Mutating a nanobody against a Bacillaceae universal stress protein

The target is a universal stress protein from Bacillaceae, possibly a single domain of it: MYKKILLASDGSNFALRAADQAIKLASLSRNAVIEVVYVVDLDTSKRDAIYYMDSDIIKEERKKRLKLTEEKIKASGVDYHSSILYGEPGPAIVTYANENKFDIVVLGSRGLNALQEMVLGSVSHKVAKRVQCPVMIVK

The starting nanobody, numbered sequentially along its chain, was: QVQLVESGGGLVRTGGSLRLSCAASGSTSGLGSMKWYRQAPGLQREWIATIYRNGDTNYASSVEGRFTGSRENEETVYLYLNNLEPEDTAVYYCEVLNWRTLETYWGQGTQVTVSS

Co-folded model of the target and the binder:
Amino acid sequence: MYKKILLASDGSNFALRAADQAIKLASLSRNAVIEVVYVVDLDTSKRDAIYYMDSDIIKEERKKRLKLTEEKIKASGVDYHSSILYGEPGPAIVTYANENKFDIVVLGSRGLNALQEMVLGSVSHKVAKRVQCPVMIVK
Amino acid sequence: QVQLVESGGGLVRTGGSLRLSCAASGSTSGLGSMKWYRQAPGLQREWIATIYRNGDTNYASSVEGRFTGSRENEETVYLYLNNLEPEDTAVYYCEVLNWRTLETYWGQGTQVTVSS
Repeated sequence: MYKKILLASDGSNFALRAADQAIKLASLSRNAVIEVVYVVDLDTSKRDAIYYMDSDIIKEERKKRLKLTEEKIKASGVDYHSSILYGEPGPAIVTYANENKFDIVVLGSRGLNALQEMVLGSVSHKVAKRVQCPVMIVK
Repeated sequence: QVQLVESGGGLVRTGGSLRLSCAASGSTSGLGSMKWYRQAPGLQREWIATIYRNGDTNYASSVEGRFTGSRENEETVYLYLNNLEPEDTAVYYCEVLNWRTLETYWGQGTQVTVSS
């Protein structure tokens, strides 16, 4: 029974569809919890800082992306909390998932910036390869 | 091992207000959302509010607009009961899930009585 569910989200449409599936899994049991993680990548943050001109704007944009996912889970009534991880997204999610013993990791097949011709984004590929628990990749 | 203690209940007239508190003690690492329920005499326990770790709230339709939850810290939440009606008379309970252990804890409840 899946009670402790990790949802990796970058706020993309892929991540929102992944949230729908995480909610369905969590709804199968009374005490399931979804932990939503968002990874702040320093290299991406440098590019965002150049584009948005200061760090407060970058933080607000990330809050908006995470908020869409959180509101979807909140509307379902499933218990959740969220965490921000720092570092390269794939490795950060893998380390976090393996250290915290989740029952399943759920994430989208691609992220915000994935090319449409890609079958699987680099984050979902790394997670599927290295995470020790079941992984659900949502298209 | 978490103990939850609700407080702040009492007798109030219709239209009045109360502030309920729920405080956790003991092994409080890993507390998740804190939820409020109520149970009127002869009825089943009814969910009325959830206060998430980030401070966000969700309410049952029966209390939305009248009740407001807030979270002081990881161990303590409040529920502000406004514009109370006799139908709000109940024992109010607090529940928390520890997200690390998946164990659920309940308080003993605090009585709210609303008189006409």

All structures here, and every gain, loss or lack of change, are computed estimates rather than measurements.

Round 1 tried Y52L+T57A in CDR2. The binder's Tyr52 lay against target Lys74 and Tyr80, and its Thr57 made a backbone hydrogen bond to Lys74. Predicted binding was reduced, and the variant could not be placed reliably. Alanine keeps its backbone bonding groups, so the lost aromatic ring is the likelier cause, though the mutations were not separated.

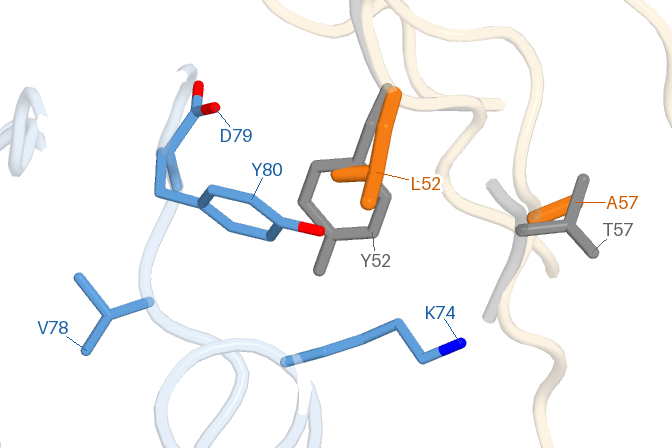
Y52L+T57A near target Lys74 and Tyr80, with old side chains in gray, new ones in orange and target residues in blue. Each close-up shows one of several predicted models, with close polar atoms joined by dashes; the text counts only contacts that most of the models share.

Round 2 applied S33D+L97F to the same parent, the best design so far. Binder Ser33 in CDR1 hydrogen-bonded to target Asp79, while Leu97 in CDR3 rested on target Asn31 and Val33. The modelled interface deteriorated, leaving no dependable binding mode. An aspartate facing Asp79 would be expected to repel it, and phenylalanine may also have fitted poorly.

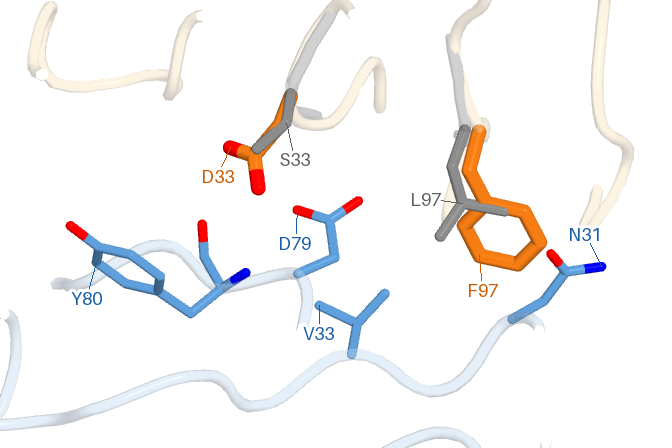
S33D+L97F with target Asn31, Val33 and Asp79.

Round 3 tested L97G alone, removing the side chain that covered target Asn31 and Val33. Predicted affinity fell, and the placement was uncertain. Glycine offers no nonpolar surface to bury and loosens a loop, and either effect could have mattered.

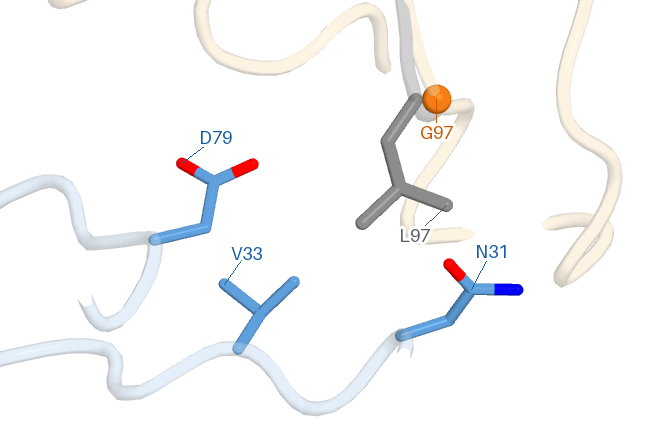
L97G beside target Asn31, Val33 and Asp79.

Round 4 combined Y52V+R53N, replacing the ring on target Lys74 and Tyr80 along with the CDR2 arginine that leaned on target His81. The pair was predicted to diminish binding and gave no trustworthy complex. Valine probably could not span the surface that tyrosine had covered, but the asparagine's share is unknown.

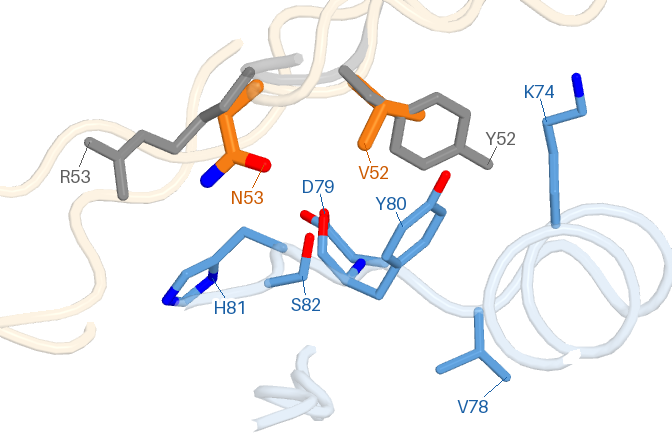
Y52V+R53N near target Lys74, Tyr80 and His81.

Round 5 was Y52F+N54E. Next to Tyr52 and its contacts with target Lys74 and Tyr80, binder Asn54 only grazed target Glu70 and Tyr80. The modelled interface deteriorated, with no convincing orientation. Phenylalanine retains the ring, so the cause may have been the missing hydroxyl, the new negative charge near Glu70, or both.

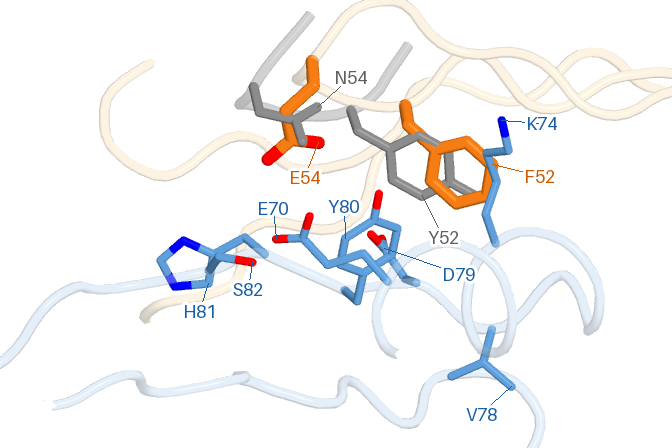
Y52F+N54E with target Glu70, Lys74 and Tyr80.

Round 6 introduced T104D in CDR3, where the threonine brushed target Arg30 and Asn31. Predicted binding was reduced, and no reliable structure emerged to show whether the aspartate reached Arg30. A carboxylate is costly to strip of water, which may make it a poor fit at this edge.

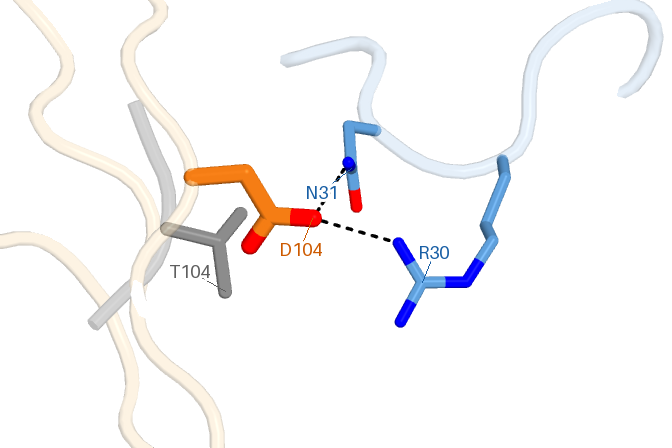
T104D beside target Arg30 and Asn31.

In round 7, R100W replaced a CDR3 arginine that had only a marginal contact with target Lys4. Predicted affinity fell, and the binding mode became uncertain. So slight a contact does not explain the result, though a bulky hydrophobic ring may have disturbed the loop.

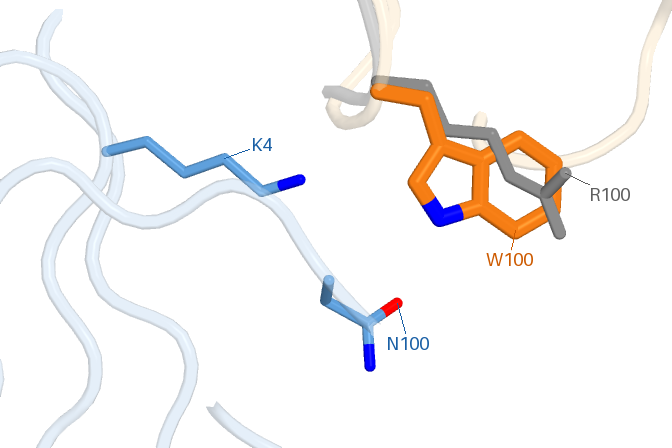
R100W near target Lys4 and Asn100.

Round 8 tried Y52I by itself, at the position facing target Lys74 and Tyr80. It was predicted to diminish binding and could not be positioned with confidence. This time the loss belonged to position 52 alone, suggesting that hydrophobicity was not enough. A tyrosine offers a broad, flat face to a lysine's chain and a neighbouring ring, which isoleucine cannot match.

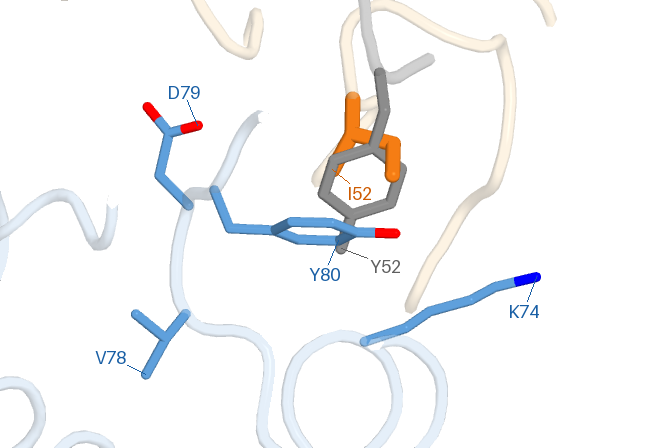
Y52I with target Lys74 and Tyr80.

Round 9 made W99Y in CDR3, where the tryptophan sat against target His81. The modelled interface improved, and this variant became the parent. Tyr99 kept the His81 contact, although binder Arg53 lost its own and binder Asp56 came near the like-charged target Glu71. Those shifts do not account for the gain, but the smaller ring may have fitted the strand more comfortably.

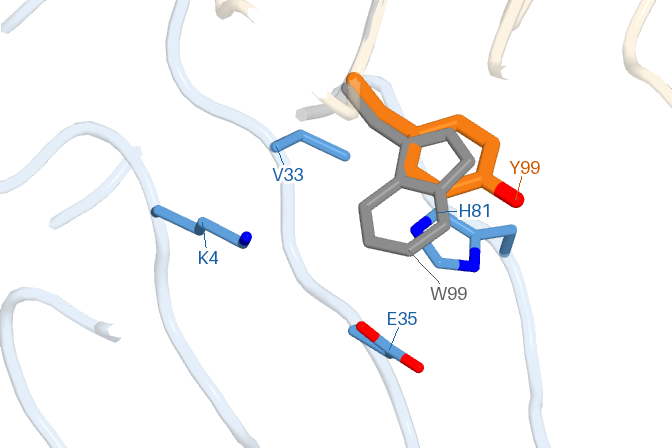
W99Y with target Val33 and His81.

Round 10 paired L97N+L102F in CDR3. In the new parent, Leu97 touched target Asn31 and Leu102 touched target Lys3. Predicted affinity fell sharply, with no credible placement. A polar amide at 97 probably served poorly in place of leucine, as the glycine result had already pointed to a need for nonpolar bulk, but this round could not apportion the loss.

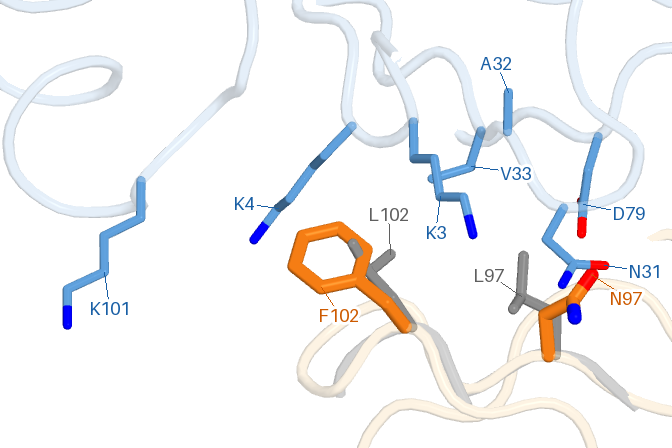
L97N+L102F near target Lys3, Asn31 and Val33.

Round 11 tested S29F+T104V. Binder Ser29 in CDR1 had no persistent target contact, and Thr104 just reached target Asn31. Predicted binding was improved, and both mutations were carried forward. Val104 now sat firmly against Asn31, while Phe29 still had no lasting partner. Swapping threonine's hydroxyl for a methyl plausibly helped, consistent with aspartate's poor showing there, though Phe29 could have acted indirectly through its loop.

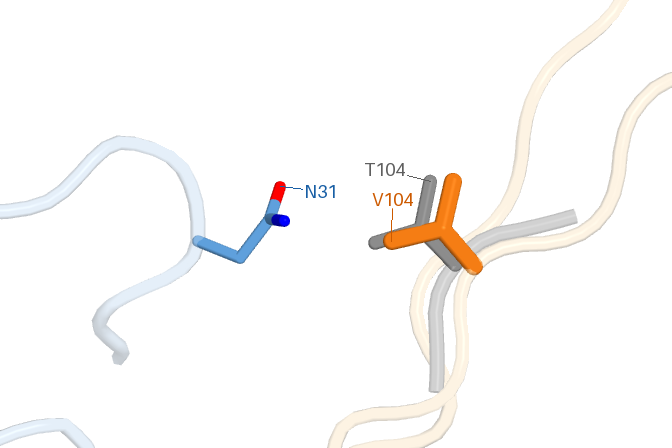
T104V beside target Asn31.

Round 12 tried Y52H+L97F, altering the tyrosine on target Lys74 and Tyr80 and the leucine on target Asn31. The modelled interface deteriorated badly, and the complex was too uncertain to read. Both positions had already proved sensitive to single mutations, so either could have been responsible.

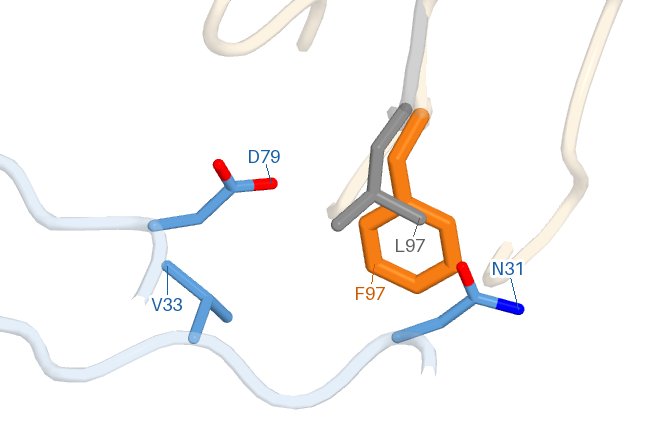
L97F with target Asn31, Val33 and Asp79.

Round 13 was L97F+Y99N. Leu97 still met target Asn31, and in this parent Tyr99 covered target Val33, Asp79 and His81 while hydrogen-bonding to the backbone of target Tyr80. Predicted binding was greatly reduced, without a dependable orientation. Asparagine is probably too short to replace that ring, although phenylalanine at 97 had also featured in earlier losses.

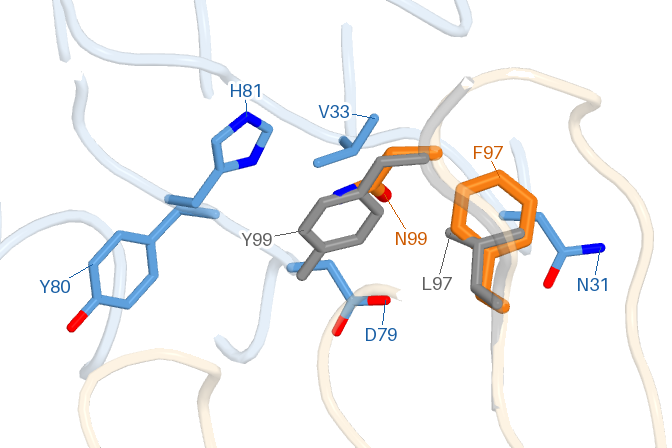
L97F+Y99N near target Asn31, Val33, Asp79 and His81.

Round 14 brought R53K+N54R into CDR2. Binder Arg53 was back against target His81 in this parent, and Asn54 skimmed target Tyr80. Predicted affinity fell steeply, and no reliable arrangement was found. The old contacts offer little explanation, though adjacent long, positive side chains may have been hard to accommodate.

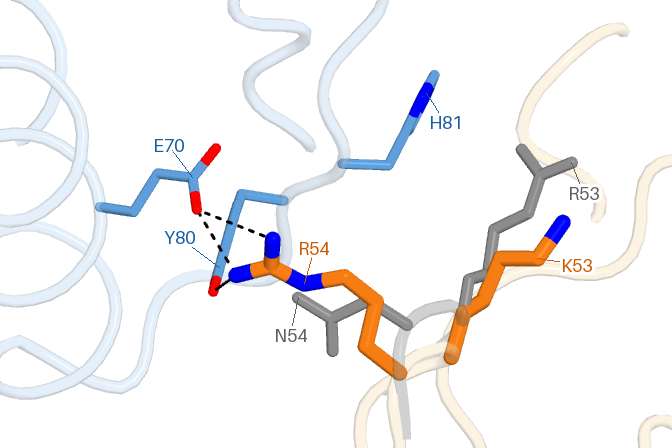
R53K+N54R with target Glu70, Tyr80 and His81.

Round 15 combined R100K+L102F, changing the arginine that grazed target Lys4 and the leucine on target Lys3. Predicted binding was essentially unchanged, so the parent stayed. Binder Lys100 lightly touched target Asn100, Phe102 spread over target Lys3, Lys4 and Val33, and Tyr99 gained a hydrogen bond to target Asp79. However, binder Asp56 lost a hydrogen bond to target Tyr80, and Val104 lost its close fit against Asn31. Gains and losses may have cancelled. The tolerance of Phe102 here also pointed toward L97N as the main problem in round 10.

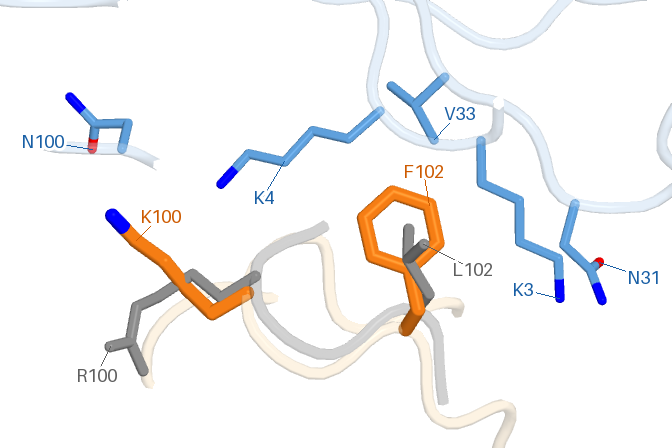
R100K+L102F near target Lys3, Lys4, Val33 and Asn100.

Round 16 tested R53T+L102M, replacing the arginine against target His81 and the leucine against target Lys3. The pair was predicted to boost binding substantially and became the parent. Thr53 only brushed His81, while Met102 reached target Lys3, Lys4 and Val33. Binder Asp56 gave up its hydrogen bond to target Tyr80, left the like-charged Glu71 and formed a salt bridge with Lys74. Leu97 regained target Val33, and Tyr99 hydrogen-bonded to Asp79.

Flexible methionine may have covered the same patch as phenylalanine without displacing Val104, and the shorter threonine may have let CDR2 settle. Neither mutation was tested alone, so the credit belongs to the pair.

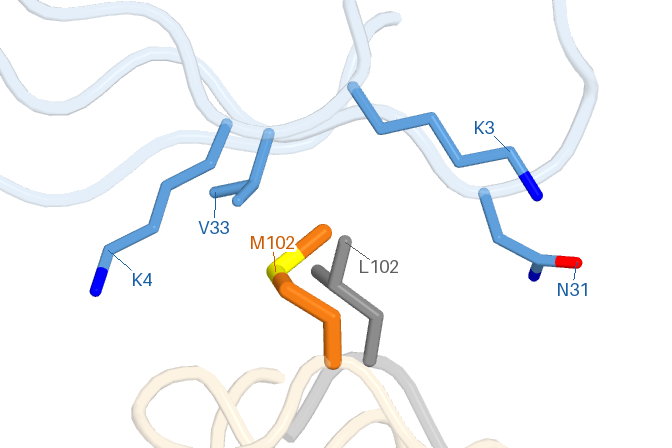
L102M with target Lys3, Lys4 and Val33.

Round 17 made L97H, where the leucine again lay on target Asn31 and Val33. The modelled interface deteriorated severely. His97 kept Val33 and hydrogen-bonded to target Asp79, but no longer covered Asn31. Binder Lys35 formed a salt bridge with Asp79, Asn54 bonded to target Tyr80, and Asp56 switched from target Lys74 to Lys67. Meanwhile, Tyr99 lost its Val33 contact and its hydrogen bond to Asp79. Histidine apparently rearranged the interface, and the new polar links did not make up for what was displaced.

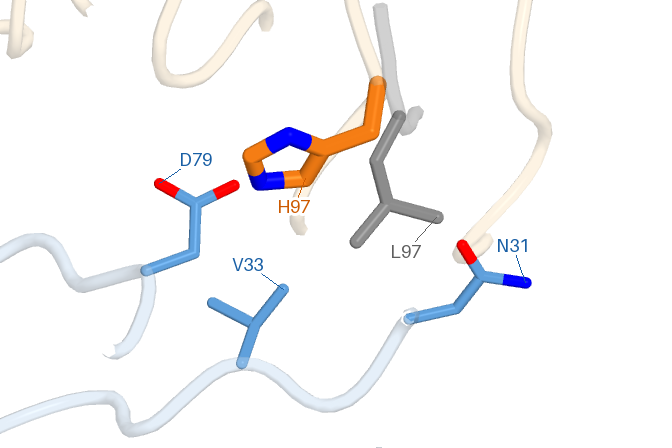
L97H beside target Asn31, Val33 and Asp79.

Round 18 tried Y52H+V104T, changing the ring on target Lys74 and Tyr80 and the valine on target Asn31. Predicted affinity fell, and the parent was kept. His52 held Tyr80 but not Lys74, and Thr104 hardly reached Asn31. Binder Asn54 and Asp56 hydrogen-bonded to Tyr80, but the salt bridge from Asp56 to Lys74 disappeared. A weaker hold on Lys74 and a looser fit at Asn31 could each have contributed.

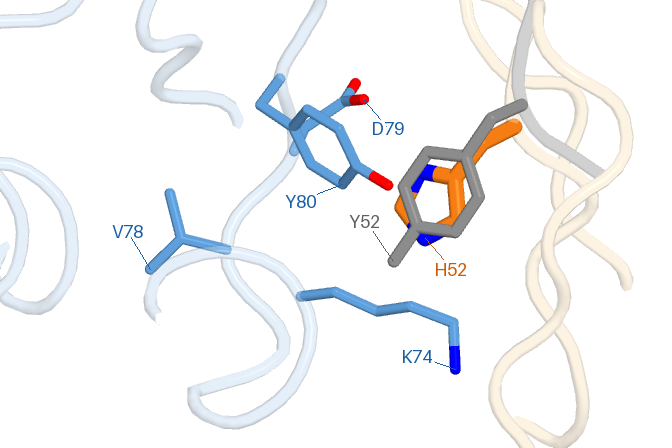
Y52H with target Lys74 and Tyr80.

The best design overall came from round 16 and carried S29F+R53T+W99Y+L102M+T104V. Its interface was modelled with confidence, and its predicted binding was far better than that of the start.

Its sequence was: QVQLVESGGGLVRTGGSLRLSCAASGSTFGLGSMKWYRQAPGLQREWIATIYTNGDTNYASSVEGRFTGSRENEETVYLYLNNLEPEDTAVYYCEVLNYRTMEVYWGQGTQVTVSS

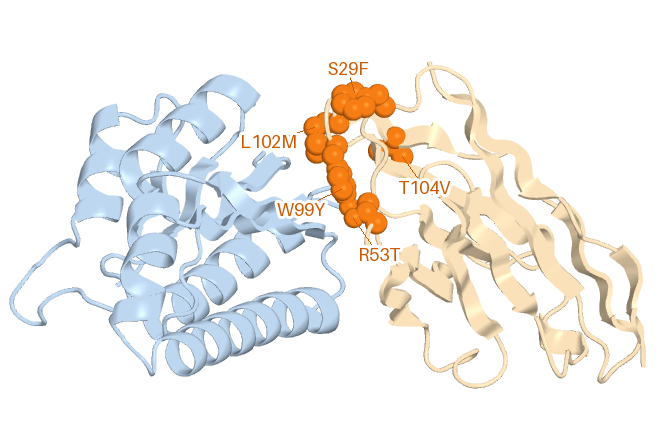
The whole final complex, with the target pale blue, the binder pale orange and the side chains that differ from the start as orange spheres.

Against this target, the predictions favor a CDR2 that closes around the helix residue Lys74. Binder Tyr52 lay across it and target Tyr80, Asp56 supplied a salt bridge, and Thr57 and Asn58 added hydrogen bonds involving backbone. Every variant that replaced Tyr52 fared worse. Target Asp79 was served by neutral hydroxyl donors, binder Ser33 and Tyr99, and the latter also covered target Val33 and His81.

The rest of the favored CDR3 was largely nonpolar: leucine at 97 over target Asn31 and Val33, methionine at 102 along Lys3, Lys4 and Val33, and valine at 104 against Asn31, to which binder Glu95 hydrogen-bonded. The evidence for Met102, Val104 and the short Thr53 came only from paired mutations. The predictions argue against glycine, polar or aromatic replacements at 97, aspartate at 104 and tryptophan at 100, and less firmly against acids facing target Asp79 or Glu70. They also caution against gaining hydrogen bonds at the expense of the fit around target Lys74, Asn31 and Val33.